# Mutating a nanobody against a YheU family protein

A helical methionine stands out on the target, a YheU family protein: the starting nanobody gathers side chains from two loops around it. All structures and binding effects here are computed, so experiments might tell a different story.

Target sequence: MSGRFIEVPYRMLPADTLDALLEGFVTREGYDTTDEGEGMTAWVRELKRQLERGELLIAHDLQTESTEVMTLAQWRAFGRELADDEEEG

Starting nanobody: QVQLQESGGGLVQAGGSLRLSCAASERNLGRYIMGWFRQAPGREREFLAQILMALGYTYYAESVKDRTTISRDNAKNTVYLEMNNLNADDTGIYFCAAERLATGDNPAGLVYWGQGTQVTVSS

A model of the two together, with the target as the first chain:
Amino acid sequence: MSGRFIEVPYRMLPADTLDALLEGFVTREGYDTTDEGEGMTAWVRELKRQLERGELLIAHDLQTESTEVMTLAQWRAFGRELADDEEEG
Amino acid sequence: QVQLQESGGGLVQAGGSLRLSCAASERNLGRYIMGWFRQAPGREREFLAQILMALGYTYYAESVKDRTTISRDNAKNTVYLEMNNLNADDTGIYFCAAERLATGDNPAGLVYWGQGTQVTVSS
């Protein structure tokens, strides 16, 4: 049970795959993409910087085979929840 | 603890190809990056290729990417290395490696190494 979710090194993802994941994150988190230019593109560029700084990461659920973007805070909270439930030491 | 066993080494003619296999003791390799390294006599161990076992994405060292392929067979818990157009500089011991990825409750793990298999390229 523990180890169901892995951190995927973002540099190993194909560029189109990474862009799609980040675009999904922008939409899911409700970021404002309306602007006079390219709001989605600007947000994706910022999220790539956050990946480089370690503030975001890519997580893969080995059970459901789903891949998603998480903040470091979400990742830590999620890991604590799993550890509490599973009693993994 | 992951145990790794390489096979497929031996003598190869210059211009020929190598095809190596690495069998892992772990049945569920999805939390691992698997990779291949080599070590020529008197040199440090050199990265060649790696594959993310859950997703199948690959990464190659620039010096060999044009002639090298890493692949996997999840049903057999095995990773493969093919390298073409060999020359004398490709002589060395080839090692399989497994690195456990970070999880929500565990940091990234240690790298586990196979014993290595000798490849010798004759000129």

Numbering is sequential along each chain, not an antibody scheme. That methionine, Met12, meets the binder's Ile33, Gln50, Leu52 and Tyr59, while CDR3 lies along the target strand from Phe5 to Glu7. Each candidate is built on and compared with the working design, the best so far.

## Y57G

Is the Y57G variant predicted to hold the target more tightly?

Result: Seemingly not; it fares far worse. In CDR2, Tyr57 rests on the target's Leu13 and Pro14. Glycine removes that ring, probably an important hydrophobic support, and no reliable pose emerges.

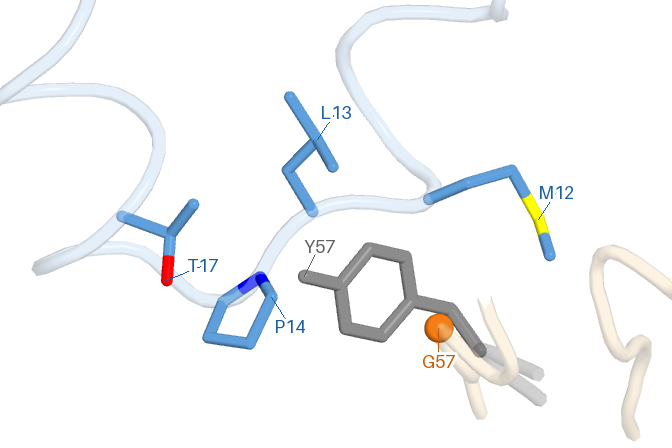
Y57G near target Met12, Leu13 and Pro14, with the old side chain gray, the new residue orange and the target's residues blue. Only one of the repeated predictions is pictured each time, with dashes for its possible hydrogen bonds; the text counts only contacts that most of the models share.

## G30T

Can G30T be regarded as beneficial for predicted engagement?

Result: No, it is inconsequential. Threonine in CDR1 only grazes the target's Ile6 and Leu62, as glycine does, perhaps because it is too short to do more.

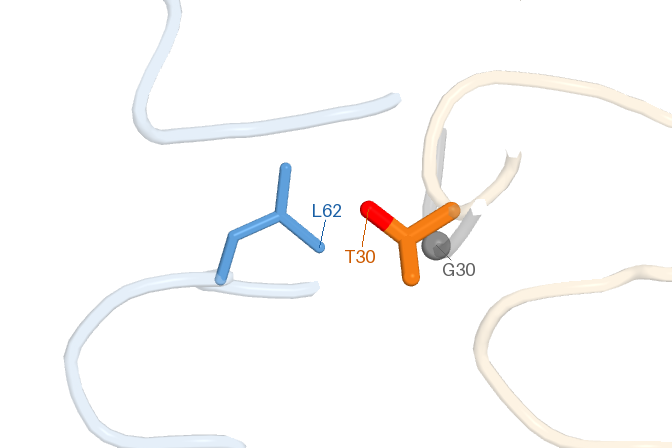
G30T beside target Leu62.

## G30R

Is G30R a predicted improvement over the working design?

Result: Yes, an improvement, and it is kept. Arginine lies against the target's Leu62 and hydrogen-bonds to its backbone. A long side chain tipped with hydrogen-bond donors apparently reaches what glycine and threonine cannot.

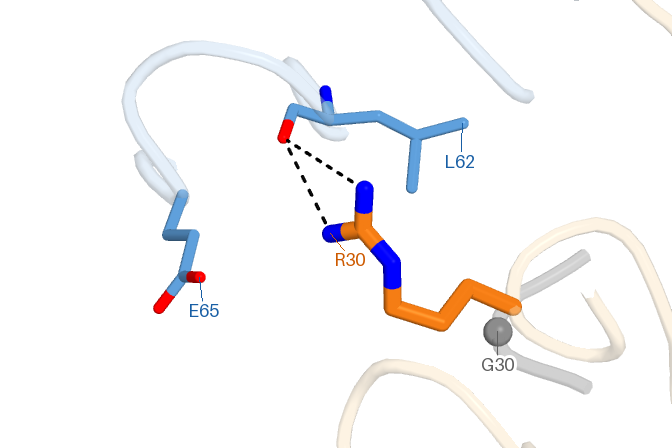
G30R with target Leu62 and Glu65.

## L101I

Does L101I hurt modelled binding?

Result: Yes, it hurts. In CDR3, leucine contacts the target's Ile6 and Pro9; isoleucine keeps Ile6 but trades Pro9 for Glu7. The binder's Arg31 also loses Ile6. The two side chains are equal in size, so shape probably matters.

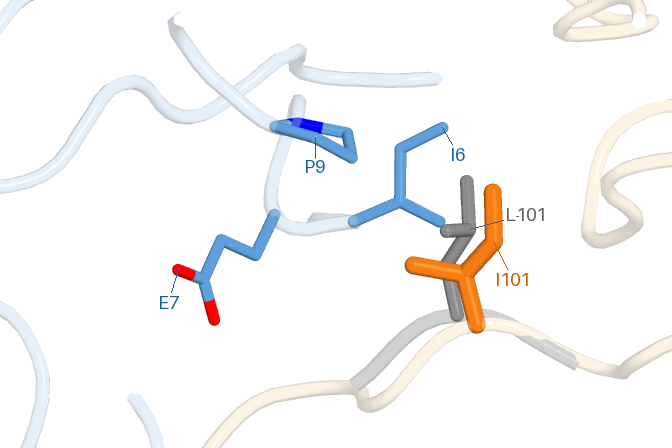
L101I with target Ile6, Glu7 and Pro9.

## R31D + L55F + G104Q

Predicted gain, loss or no change from R31D + L55F + G104Q?

Result: Loss. Asp31 gives up arginine's packing on the target's Ser2, Ile6 and Leu62, while Phe55 retains Val8 and His60. Gln104 newly engages target Phe5, Trp75, Phe78 and Gly79, with a hydrogen bond to the Trp75 backbone. The shorter, acidic residue at 31 may outweigh this, but its effect is not isolated.

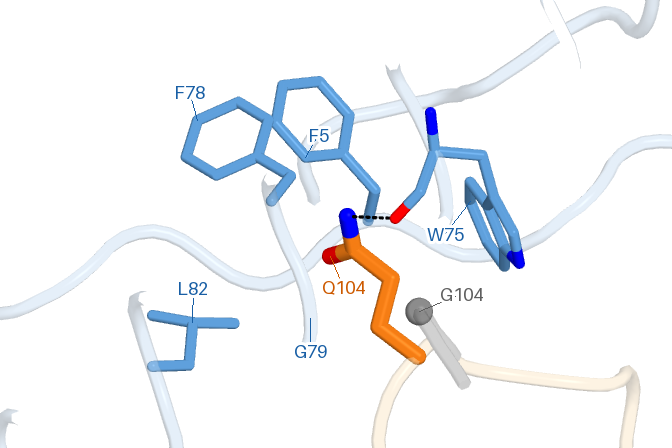
G104Q among target Phe5, Trp75, Phe78 and Gly79.

## I33D + Y57F + Y59T

Is I33D + Y57F + Y59T expected to tighten the hold?

Result: Seemingly not; the grip loosens. Phe57 preserves contact with the target's Leu13 and Pro14, and position 59 stays marginal. Asp33 loses isoleucine's packing on target Met12, and a charge beside that nonpolar side chain is a plausible cause.

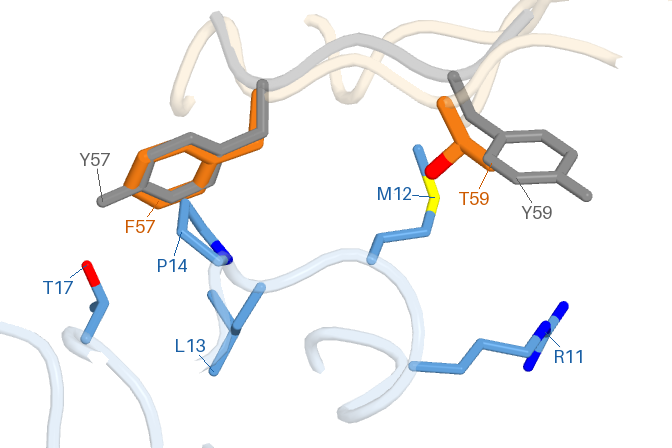
Y57F and Y59T near target Met12, Leu13 and Pro14.

## L52A + A102H + T103I

Can L52A + A102H + T103I be considered beneficial in the prediction?

Result: No, it is strongly detrimental, and the complex cannot be modelled with confidence. Ala52 removes most of a side chain that covers target Met12. The others add bulk where the binder's backbone bonds to target Glu7. Either change could be responsible.

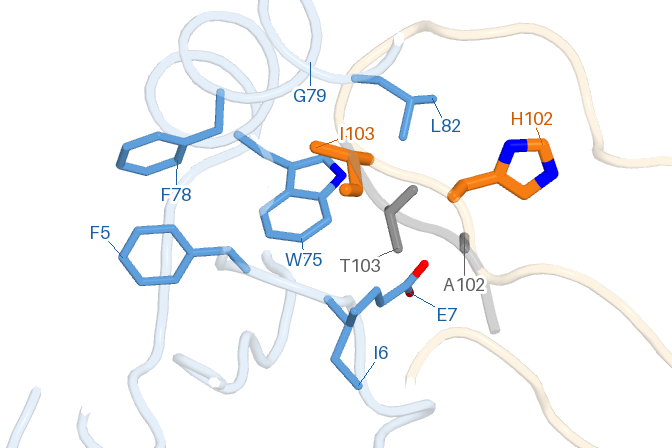
A102H and T103I near target Phe5, Glu7 and Trp75.

## A102P + G104P + D105Y

Does A102P + G104P + D105Y improve on the working design's predicted binding?

Result: Yes, and all three carry forward. Pro102 keeps the backbone hydrogen bond to the target's Glu7 and adds packing there. Pro104 settles against target Phe5, Trp75 and Phe78, where glycine offers little, while Tyr105 merely brushes Gly79, as aspartate does. Prolines suit aromatic surfaces and may stiffen CDR3, though the credit cannot be divided.

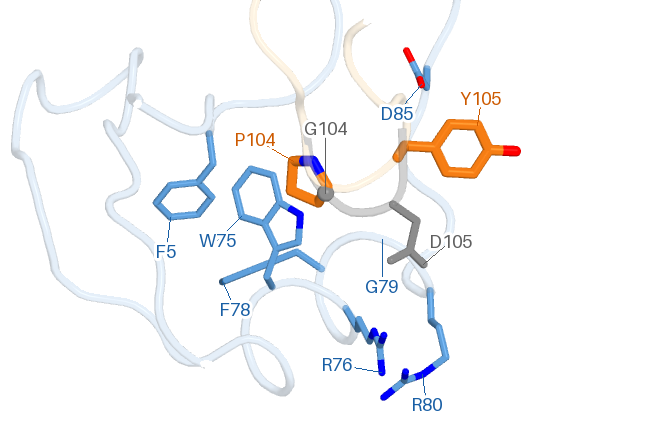
G104P and D105Y with target Phe5, Trp75, Phe78 and Gly79.

## A54N + T58V + P102K

Does A54N + T58V + P102K hurt computed binding?

Result: Yes, it hurts. Asn54 gains a hydrogen bond to the target's His60, and position 58 remains peripheral. Lys102 keeps the backbone bond to target Glu7 but loses proline's packing and forms no salt bridge. The binder's Ile33 also slips off target Pro9.

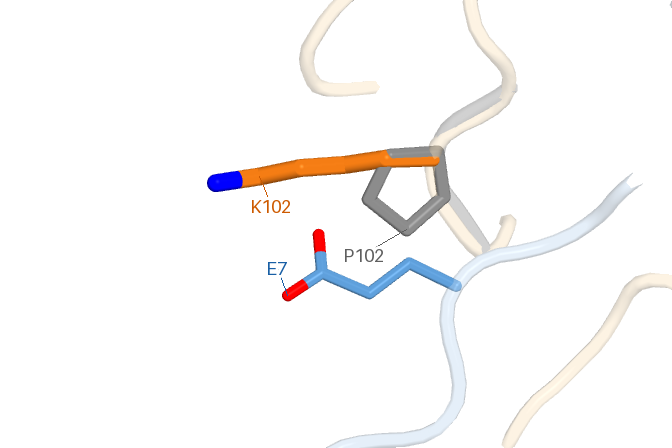
P102K beside target Glu7.

## Y105L + G109I

Gain, loss or no change in predicted binding from Y105L + G109I?

Result: Gain, and both are kept. Where tyrosine only skims the target's Gly79, Leu105 fits against Leu82 and Ala83, a nonpolar stretch of helix. Position 109 makes no lasting target contact before or after, so leucine is the likelier contributor.

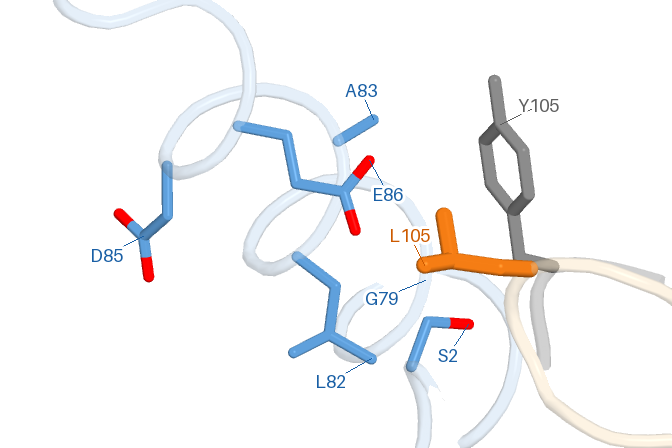
Y105L near target Gly79, Leu82 and Ala83.

## I51L + L52M

Does the I51L + L52M variant grip more tightly in the model?

Result: Seemingly not; its grip loosens. Met52 contacts the target's Val8 and Met12 just as leucine does, and Leu51 loses only a faint touch on Met12. The contacts do not explain the decline.

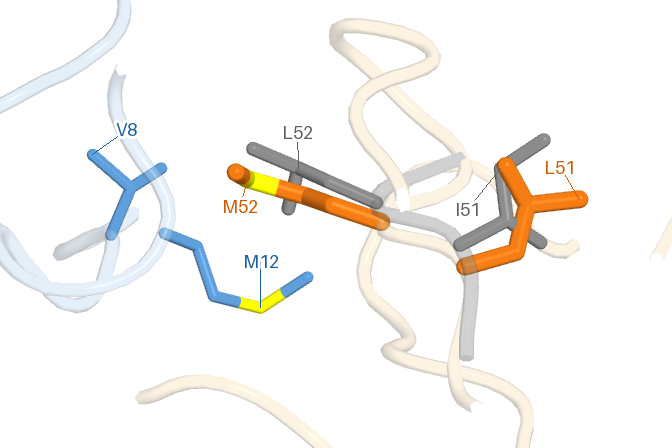
I51L and L52M near target Val8 and Met12.

## Y57I

Can Y57I be regarded as beneficial for modelled engagement?

Result: No, it is detrimental. Isoleucine keeps the target's Pro14 but loses Leu13, and the binder's Leu52 comes off target Met12. Together with Y57G, this suggests that spanning Leu13 and Pro14 takes a broad ring.

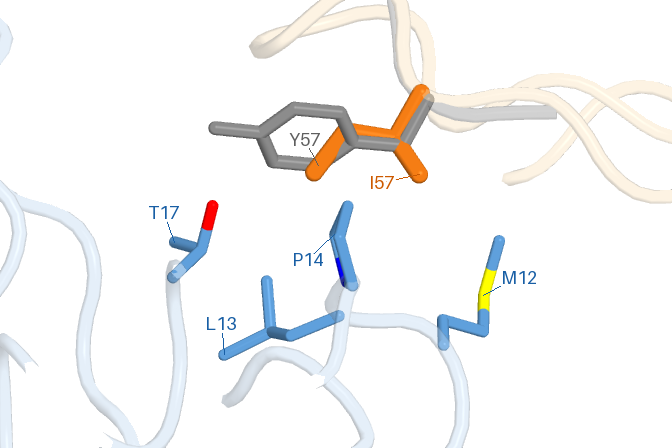
Y57I with target Met12, Leu13 and Pro14.

## I51K + L101Y + P102E

Is I51K + L101Y + P102E a predicted improvement?

Result: No, it is a large step backward. Position 51 stays marginal, but Tyr101 abandons the target's Ile6 and Pro9 for Glu7. Glu102 loses the backbone bond to Glu7, possibly through repulsion between the acids. The binder's Arg30 also loses its hydrogen bond to target Leu62.

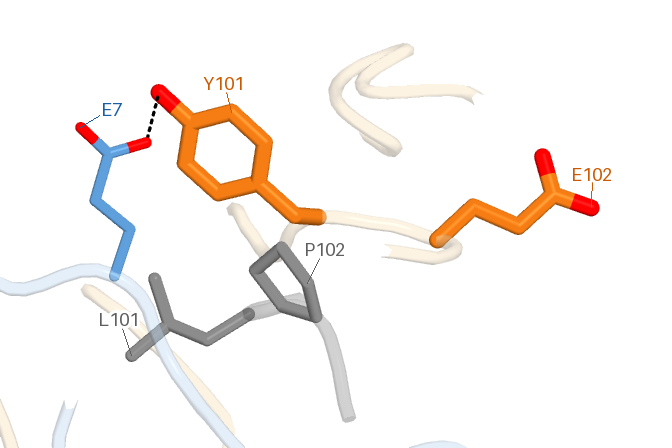
L101Y and P102E near target Glu7, with the old binder laid onto the new pose.

## L52Y

Is L52Y predicted to hurt binding?

Result: Yes, severely. Leu52 sits against the target's Val8 and Met12, whereas tyrosine yields no trustworthy pose. Its larger, hydroxyl-tipped ring probably does not fit there.

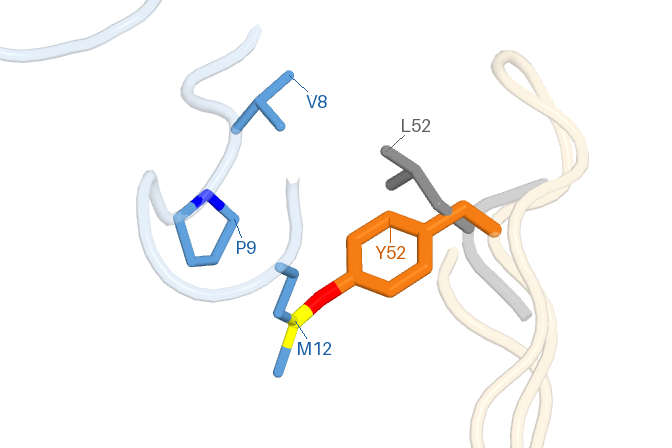
L52Y near target Val8, Pro9 and Met12.

## N106S

Computed gain, loss or no change from N106S?

Result: Essentially no change, so asparagine stays. Neither polar side chain keeps steady contact with the target from this CDR3 position.

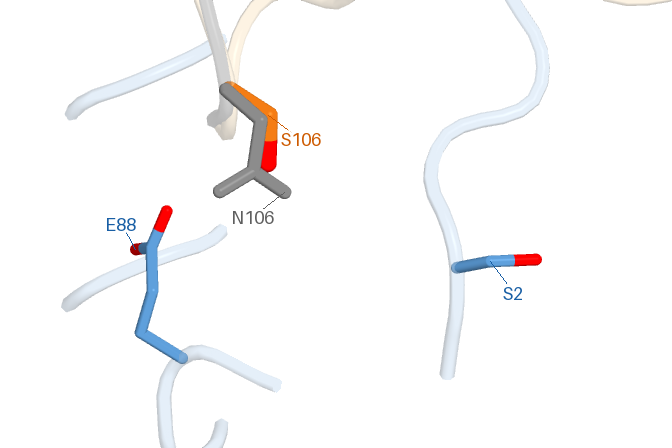
N106S with target Ser2 and Glu88.

## Q50V + Y57F + P102G

Is Q50V + Y57F + P102G predicted to hold on more tightly?

Result: Seemingly not; its grip loosens greatly. The shorter Val50 hardly reaches target Met12, which glutamine covers, while Phe57 keeps Leu13 and Pro14. Gly102 retains the backbone bond to target Glu7 but not the packing, and the binder's Pro104 leaves target Phe5 and Phe78. A more flexible CDR3 may share the blame.

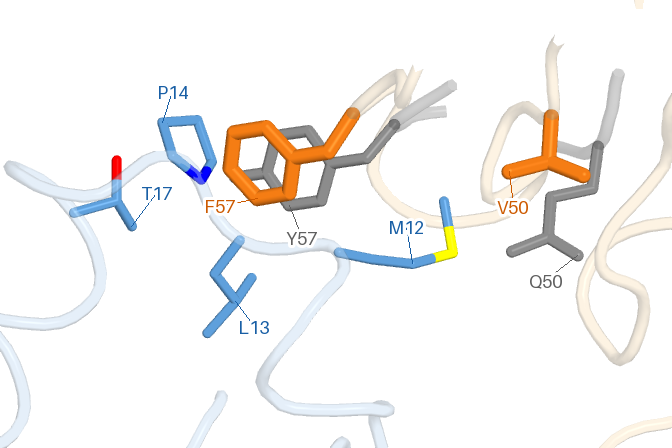
Q50V and Y57F near target Met12, Leu13 and Pro14.

## T103L

Can T103L be counted as beneficial for predicted engagement?

Result: No, it is highly detrimental. Both threonine and leucine touch the target only lightly, around Phe5 and Trp75. However, the binder's Pro104 loses target Phe5 and Phe78, and Leu105 loses Leu82. The bulkier residue seems to displace its neighbours.

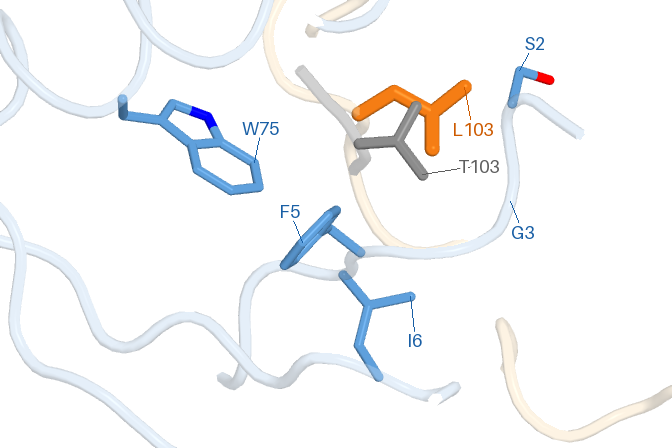
T103L near target Ser2, Phe5 and Trp75.

## R30K + L52P

Is R30K + L52P an improvement in modelled binding?

Result: No, it is a step backward. Lys30 forms a salt bridge with the target's Glu65 but gives up arginine's hydrogen bond and packing at Leu62. Pro52 keeps target Met12 and loses Val8. The new charge pair apparently does not cover the losses.

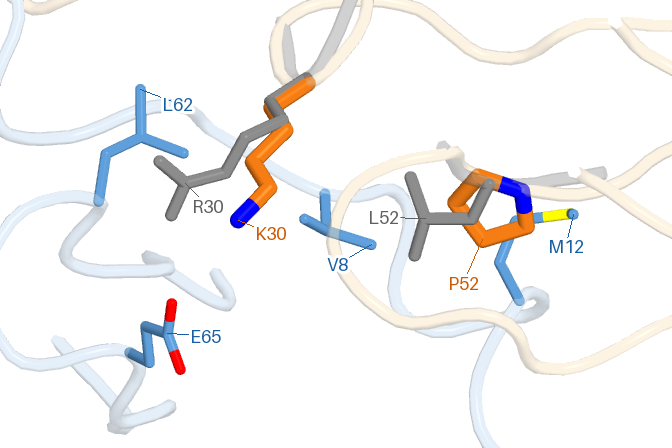
R30K and L52P with target Val8, Met12, Leu62 and Glu65.

## L101W + P102A + L105F

Does L101W + P102A + L105F hurt predicted binding?

Result: Yes, badly. Trp101 spreads across the target's Phe5, Ile6, Glu7, Leu57, Ala59 and Trp75, hydrogen-bonding to Glu7, but leaves Pro9. Ala102 loses the backbone bond to Glu7, and Phe105 loses target Leu82. The pose shifts, pulling the binder's Arg30 and Leu52 off target Leu62 and Met12. The added bulk probably costs more than its new contacts repay.

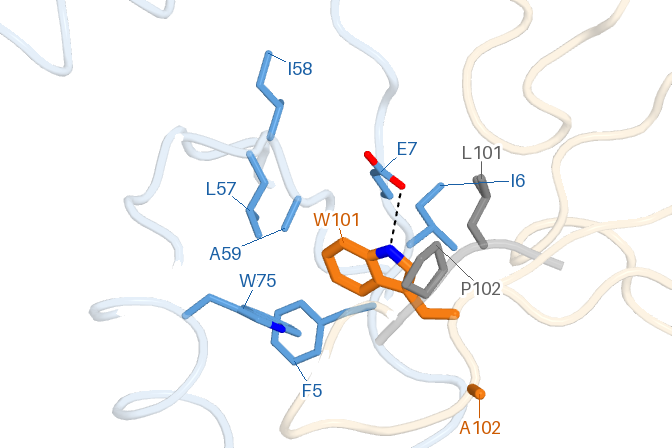
L101W and P102A near target Phe5, Ile6, Glu7 and Trp75.

## What the target wants from a binder

The best design carries G30R + A102P + G104P + D105L + G109I. It is predicted to bind far better than the start, with moderate confidence in its interface.

Final nanobody: QVQLQESGGGLVQAGGSLRLSCAASERNLRRYIMGWFRQAPGREREFLAQILMALGYTYYAESVKDRTTISRDNAKNTVYLEMNNLNADDTGIYFCAAERLPTPLNPAILVYWGQGTQVTVSS

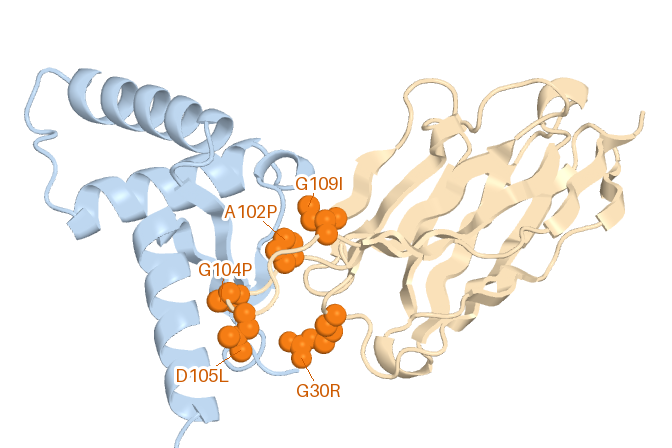
The final complex, with the target pale blue, the binder pale orange and side chains that differ from the start as orange spheres.

The predictions favor keeping the target's Met12 enclosed by the binder's Ile33, Gln50 and Leu52, with an aromatic ring at 57 across target Leu13 and Pro14. In CDR1, they favor a long hydrogen-bond donor, Arg30, at target Leu62, with Arg31 against Ile6.

In CDR3, they favor Leu101 on the target's Ile6 and Pro9, a backbone bond from Pro102 to Glu7, and the small Thr103. Compact nonpolar residues complete the fit: Pro104 against target Phe5, Trp75 and Phe78, and Leu105 against Leu82 and Ala83. The evidence for these two and for Pro102 comes from combined mutations.

The predictions argue against losing the ring at 57, enlarging 52 or 103, and reshaping 101. Less certainly, they disfavor acids at 31, 33 and 102, and new polar contacts bought at the cost of existing packing.